# Designing a minibinder against a RuvB winged helix domain

The target is a bacterial RuvB C-terminal winged helix domain-containing protein.

Target sequence: MLEIDKKGLDSMDRKIIQAITHKFGGGPVGLKTLAMVVSEEPDTIEEVYEPYLIREGLINRTPKGRIATTLLYEYLNETPPPSLQQKLGF

Starting binder: SDVYERHARLFNEVAREVGKDPKFRKEIKDLREYFDLKGEAIMEVMEENGKFDPDNPEIFINFFVDSVDELDPDLVRKFKRVLRRRLQ

Predicted structure:
């Protein structure tokens, strides 16, 4: 049975975004590290989950890895960490 | 932590040596900055997942270098070679 929240994110999507925001302060976090945190194969994260998260503007890729966006923190109804707030103009 | 500091010292020694090569200097600088920001968090994730060996720095340091998405493969190979030599 698929569990999908009101905004179309399933439980693995939420694990991914929460790892980036809560464990890594908004990132950047590389694919190998992210895969370890959410206990999933790197290819599955990159091919199955990330395209939607990137298309919806919730995360972006950088050369070092994935970062959270302002929209992601709004989606989570959370305040970005202080260092990220300085970069995003909060 | 004392364990993290020992691993970080070795990481920085290897980075300094690899960075002497002008073609890697900029990318090594970026790698060291990322290590300063995220190295301890990555080590903690490895500990939580049973993938960390405090007595073998090659495990953490190789994982860290391998976890940076767009690192030059030639830099990675040299970094790992220098690391291995210093541990022999």
């Amino acid at each position: 049975m698929l569990e999908i929240d009101k905004k179309g994110l399933d439980s693995m999507d939420r694990k991914i975004i929460q790892a980036i925001t809560h464990k890594f302060g908004g990132g950047p976090v590389g694919l190998k590290t992210l895969a370890m945190v959410v206990s999933e194969e790197p290819d599955t994260i990159e091919e199955v989950y990330e395209p939607y998260l990137i298309r919806e503007g919730l995360i972006n890729r950088t050369p070092k890895g994935r970062i959270a966006t302002t929209l992601l923190y709004e989606y989570l109804n959370e305040t970005p960490p202080p260092s990220l707030q300085q970069k995003l103009g909060f | 932590s004392d364990v993290y500091e020992r691993h970080a010292r070795l990481f920085n020694e290897v980075a300094r040596e690899v960075g002497k090569d002008p073609k890697f200097r900029k990318e090594i600088k970026d790698l060291r900055e990322y290590f300063d920001l995220k190295g301890e968090a990555i080590m903690e994730v490895m500990e939580e997942n049973g993938k960390f060996d405090p007595d073998n720095p090659e495990i953490f340091i190789n994982f860290f270098v391998d976890s940076v998405d767009e690192l030059d493969p030639d830099l990675v190979r040299k970094f790992k070679r220098v690391l291995r030599r210093r541990l022999q």

All structures and substitution effects described here come from computational prediction, not measurement.

## Helix 3 and the loop that follows

The first design combines D30T, F63Y, D66N and V68D. Binder F63 packs against target K32, T33 and M36, and D66 pairs with target K32. V68 rests on target K64, which D30 only grazes. These substitutions are predicted to make binding far worse. No reliable pose emerges, but losing a salt bridge while making two hydrophobic positions more polar may be costly.

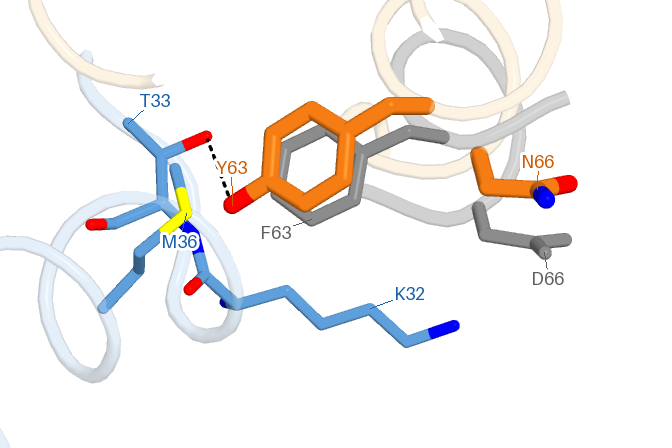
F63Y and D66N, with old side chains in gray, new ones in orange, and target K32, T33 and M36 in blue. Each close-up shows one of several predicted models, with close polar atoms joined by dashes; the text follows the consensus of the predictions, so the two can differ.

F63D, D66E, S67D and V68Q revisit that stretch, adding S67, which lightly touches target residues 30–33 and K64. The set is likely to be strongly detrimental to binding. The pose is uncertain; replacing an aromatic ring with a charge beside target M36 is one plausible cause.

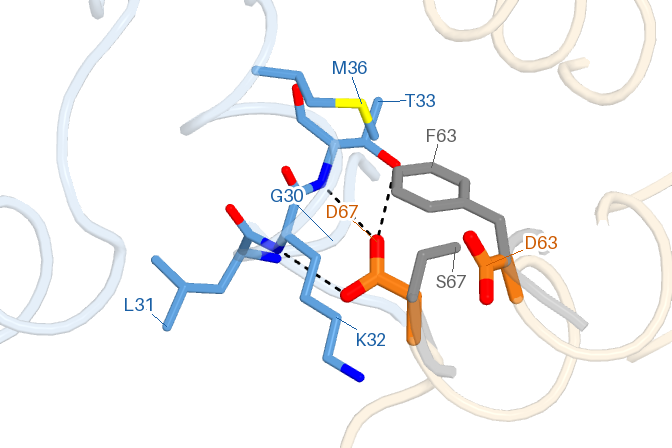
S67D and F63D beside target residues 30–33 and M36.

## Polar contacts and the edge of helix 2

Next come K38P, E48R and D69G. Binder K38 hydrogen-bonds to the backbone of target F24 and G27, and E48 pairs with target K23. D69 engages the target's L31 backbone and R66. Predicted affinity falls steeply, with no dependable pose. Both salt bridges lose their acid, and proline may distort helix 2.

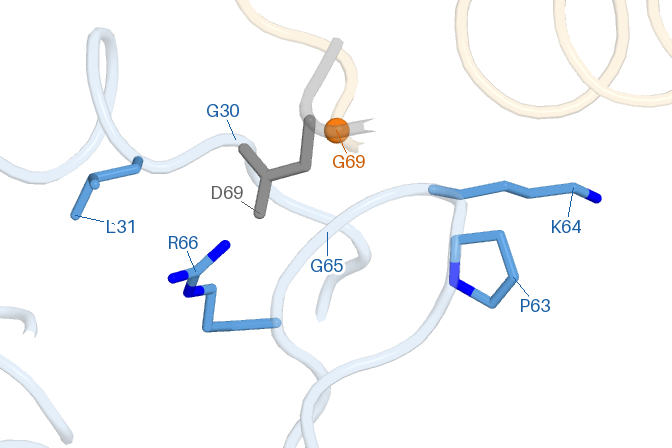
D69G near target L31, K64 and R66.

Y34W, S67N and E70I alter the lightly engaged S67 and two firmer contacts. Binder Y34 packs on target P28 and K64 and hydrogen-bonds to the P28 backbone, while E70 packs on target P63 and bonds to it through the backbone. The changes make the modelled binding worse. Placement is uncertain, though the missing tyrosine hydroxyl could matter.

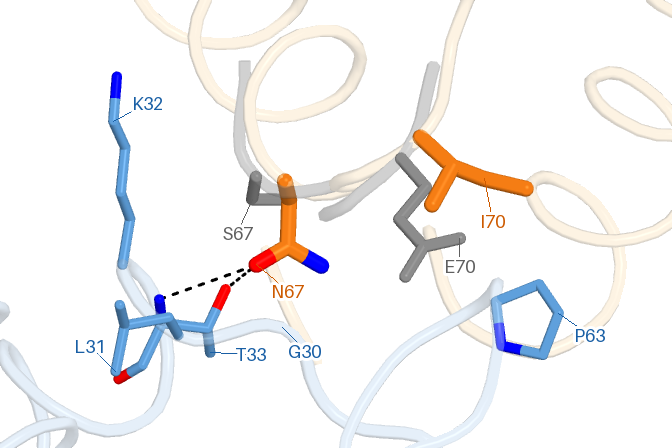
S67N and E70I near target residues 30–33 and P63.

K38M, I42V and E70D change the binder's contacts with the target's F24 and G27 backbone, its faint touch on F24 and T33, and its hold on P63. The combination is likely beneficial for binding and becomes the baseline. M38 packs on target F24, V42 remains marginal, and D70 keeps the packing but loses the backbone bond. Binder S67 gains a hydrogen bond to target T33. Methionine may suit the aromatic ring better than lysine does, although no substitution is isolated.

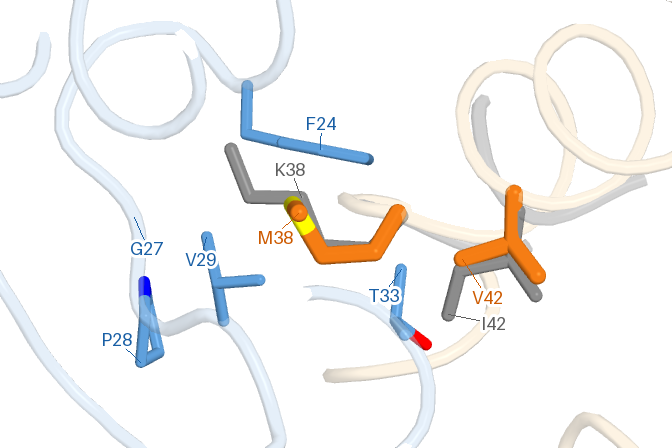
K38M and I42V near target F24, G27, V29 and T33.

In the design with K26E, R32E, L37Q and A41P, the first two binder positions have no steady target contact. L37 skims target G27, P28 and K87, and A41 packs on target F24. Predicted affinity goes up, and all four are carried forward. Q37 hydrogen-bonds to the target G27 backbone, which leucine's side chain cannot do, and P41 stays against F24. The added negative charge might also complement the target's basic residues.

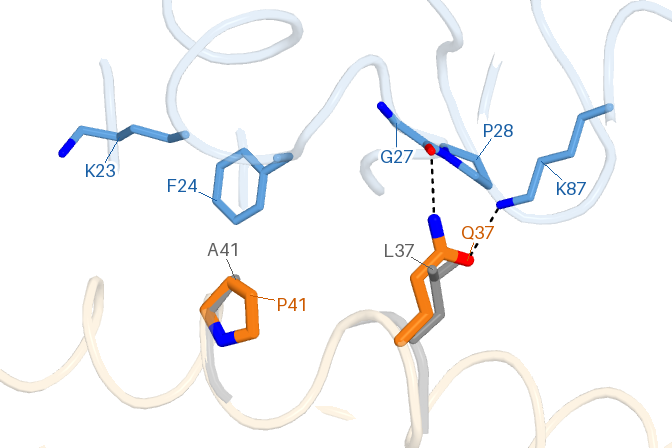
L37Q and A41P near target F24, G27 and P28.

## Around target K23, M36 and P63

E48V, S67T, V68Y and D70Q replace the binder's partners for target K23, T33, K64 and P63, respectively. They are expected to weaken binding greatly. T67 and Q70 add hydrogen bonds and Y68 still meets target K64, but V48 makes no steady contact. Binder D66 also loses its salt bridge, and D69 loses contacts with target K64 and G65. These losses apparently outweigh the gains.

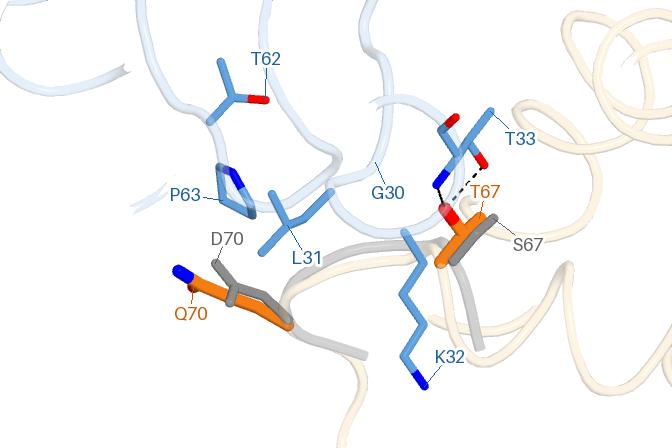
S67T and D70Q near target K32, T33 and P63.

V42I, M46F and D70E act where binder V42 brushes target F24 and T33, M46 packs on target M36, and D70 meets target P63. Relative to the baseline, they are likely about neutral for binding and are not kept. I42 packs more fully, F46 retains the M36 contact, and E70 restores the backbone bond. Lost contacts from binder K51, F63 and D66 may cancel the benefit.

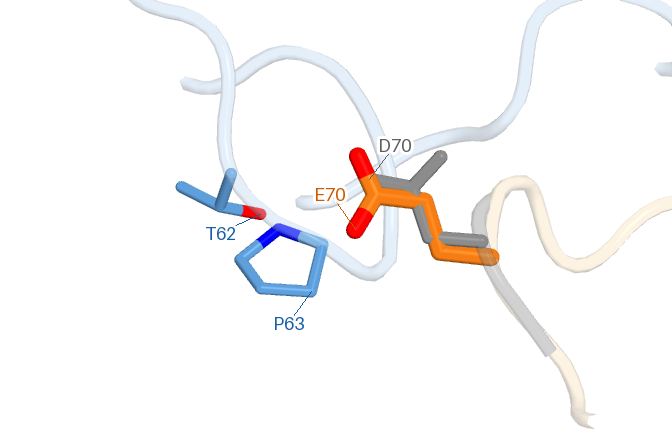
D70E beside target T62 and P63.

The next design carries V45I, E48L, V68L and D70P. Binder V45 nestles against target F24, M36 and V37, while the others contact target K23, K64 and P63. Computed affinity drops sharply, and no convincing complex forms. The acid at 48 is again gone, and proline may constrain the loop.

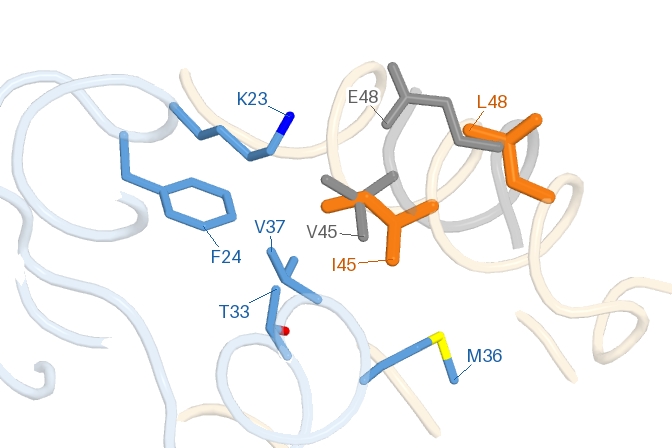
V45I and E48L near target K23, F24, M36 and V37.

P41N, M46I and V68Q change residues that pack on target F24, M36 and K64, respectively. The binder is predicted to bind much less well. Without a trustworthy pose the cause is unclear, but two nonpolar contacts are traded for amides.

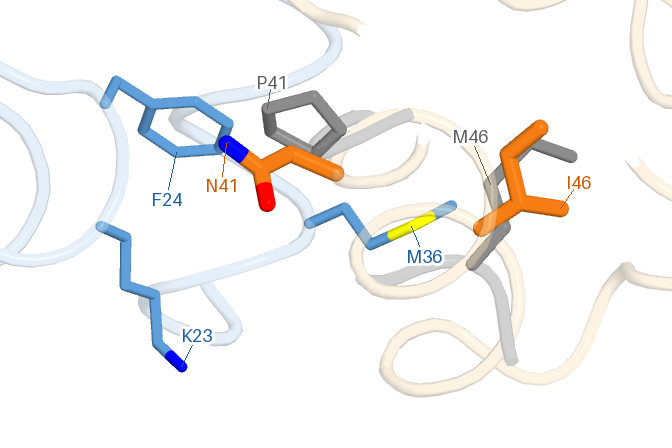
P41N and M46I near target K23, F24 and M36, with the variant laid onto the earlier design's pose.

## The target's 30–33 and 61–66 segments

Y34M, K51Y, D69N and D70E affect binder Y34 at target P28 and K64, K51 at target M36, and D70 at target P63. D69 by now pairs with target R61 and R66 and also contacts L31, K64 and G65. The set is likely very harmful to binding. Its pose is unresolved, but neutral asparagine cannot replace those salt bridges.

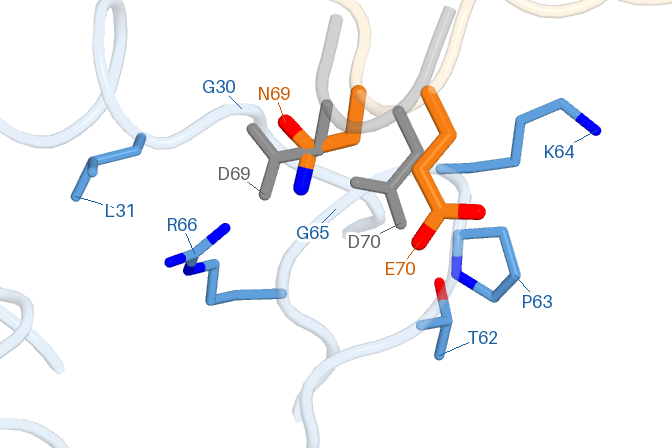
D69N and D70E near target L31, P63, K64 and R66.

D2E, S67D and R81E change two binder residues with no steady target contact, plus the serine bonded to target T33. Predicted affinity rises, making this the baseline. D67 keeps a bond to T33, packs on target G30 and K32, and hydrogen-bonds to the backbone of L31, K32 and T33. A carboxylate suits backbone NH groups at the start of a helix, so it is the likeliest contributor; its earlier appearance with F63D was not a clean test. Binder M38 reaches target V29 and D70 regains its backbone bond, while D66 loses its salt bridge and D69 two hydrogen bonds.

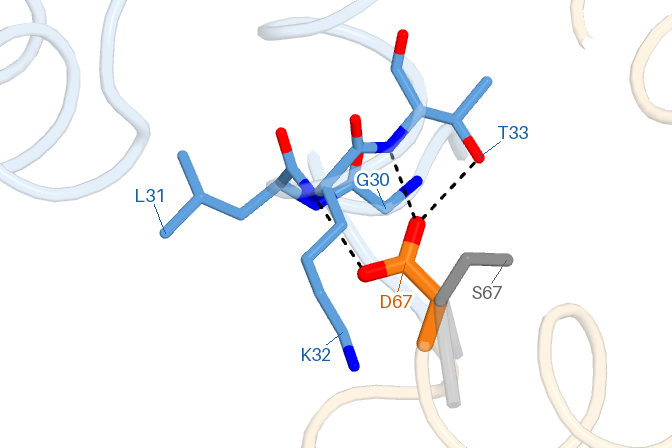
S67D beside target G30, L31, K32 and T33.

Y34F, V45I, D69Q and D70E alter the binder's bond to target P28, its packing on F24, M36 and V37, its pairing with R61 and R66, and its P63 contact. Together they make the predicted binding worse. I45 and E70 preserve their contacts, but F34 only packs and Q69 loses both salt bridges. The bridge from binder E48 to target K23 also disappears. Shape alone seems insufficient without these polar interactions.

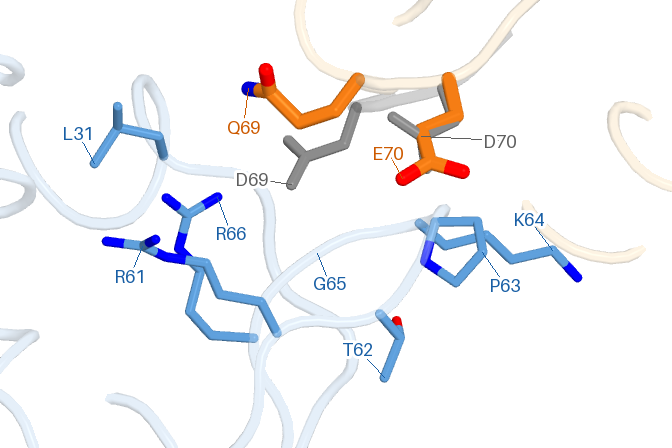
D69Q and D70E near target R61, P63, K64 and R66.

## The central patch and its flanks

V42T, N49Y and D70Y replace a faint contact with target T33 and packing contacts with target M36 and P63. They are likely highly unfavorable for binding. Yet Y49 adds packing and a hydrogen bond at target V37, and T42 and Y70 keep their contacts. The contacts do not explain this result.

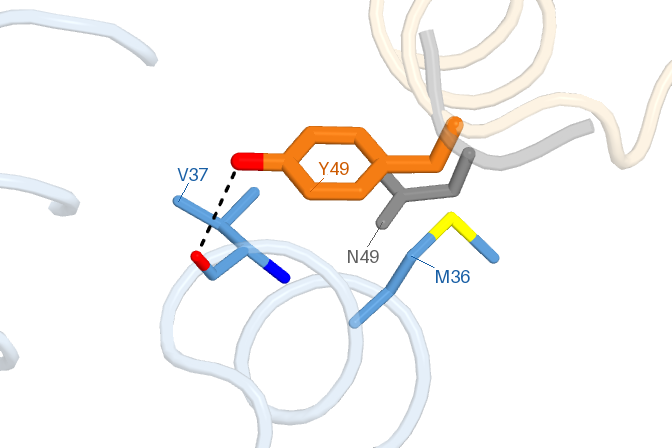
N49Y beside target M36 and V37.

Y34L, F63Y and D66N change the tyrosine bonded to target P28, the ring on target K32, T33 and M36, and an aspartate now barely reaching K32. Modelled affinity goes down a long way. Y63 gains hydrogen bonds to target T33, but L34 loses the P28 bond and N66 has no steady contact. Binder M46 and D69 also lose packing, suggesting a poorer overall fit.

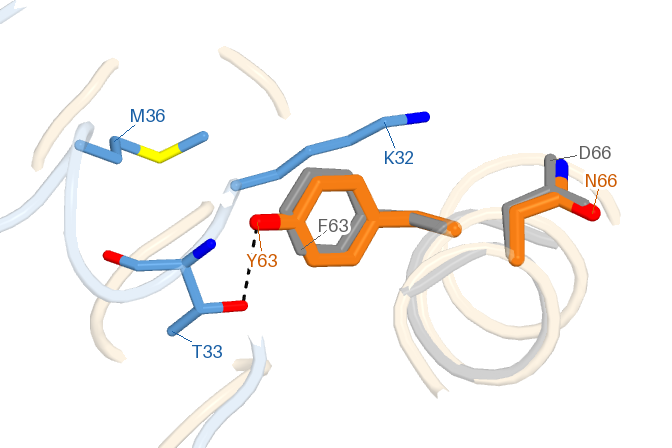
F63Y and D66N near target K32, T33 and M36.

Y34F, Q37A, P41E and D67S replace the binder's partners for target P28 and K64, G27, F24, and residues 30–33, respectively. Binding is predicted to be far weaker. F34 and E41 still pack, but the hydrogen bonds to target P28 and G27 vanish, and S67 retains only one bond to target T33. Losing several backbone anchors together probably explains the drop.

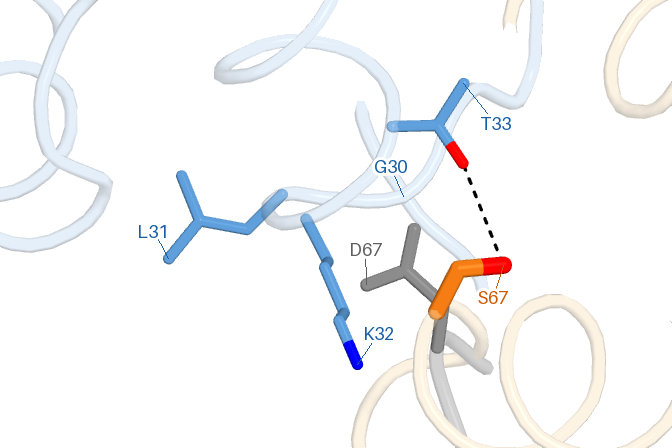
D67S beside target G30, L31, K32 and T33.

## What this target wants

The best design carries D2E, K26E, R32E, L37Q, K38M, A41P, I42V, S67D, E70D and R81E. It is predicted to bind far better than the starting binder, with a confidently modelled interface.

Final binder: SEVYERHARLFNEVAREVGKDPKFREEIKDLEEYFDQMGEPVMEVMEENGKFDPDNPEIFINFFVDDVDDLDPDLVRKFKEVLRRRLQ

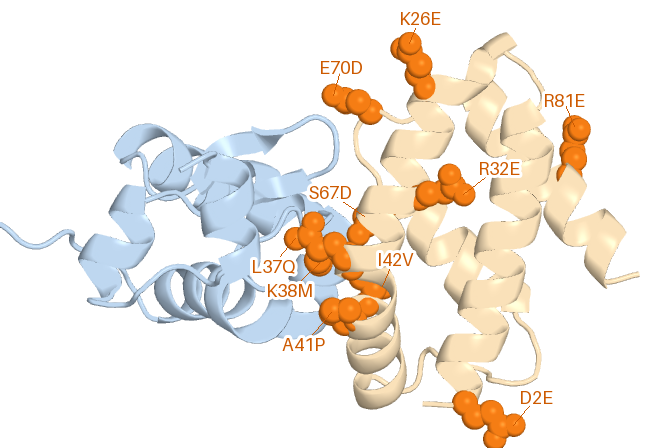
The final complex, with the target in pale blue, the binder in pale orange, and side chains that differ from the start as orange spheres.

The predictions favor a nonpolar center, with binder M38, P41, V45, M46 and F63 covering target F24, V29, M36 and V37, and V68 resting on target K64. Around it, they favor side chains that hydrogen-bond to the target's backbone: tyrosine at 34 for P28, glutamine at 37 for G27, and aspartate at 67 for residues 31–33. They also favor acids at binder 48 and 69, facing target K23 and the R61/R66 pair.

The models argue against removing those acids or replacing binder Y34, F63 or V68, since every design that does so fares worse. Extra contacts alone do not ensure higher predicted affinity. Because substitutions always come in groups, each preference for a single position remains an inference.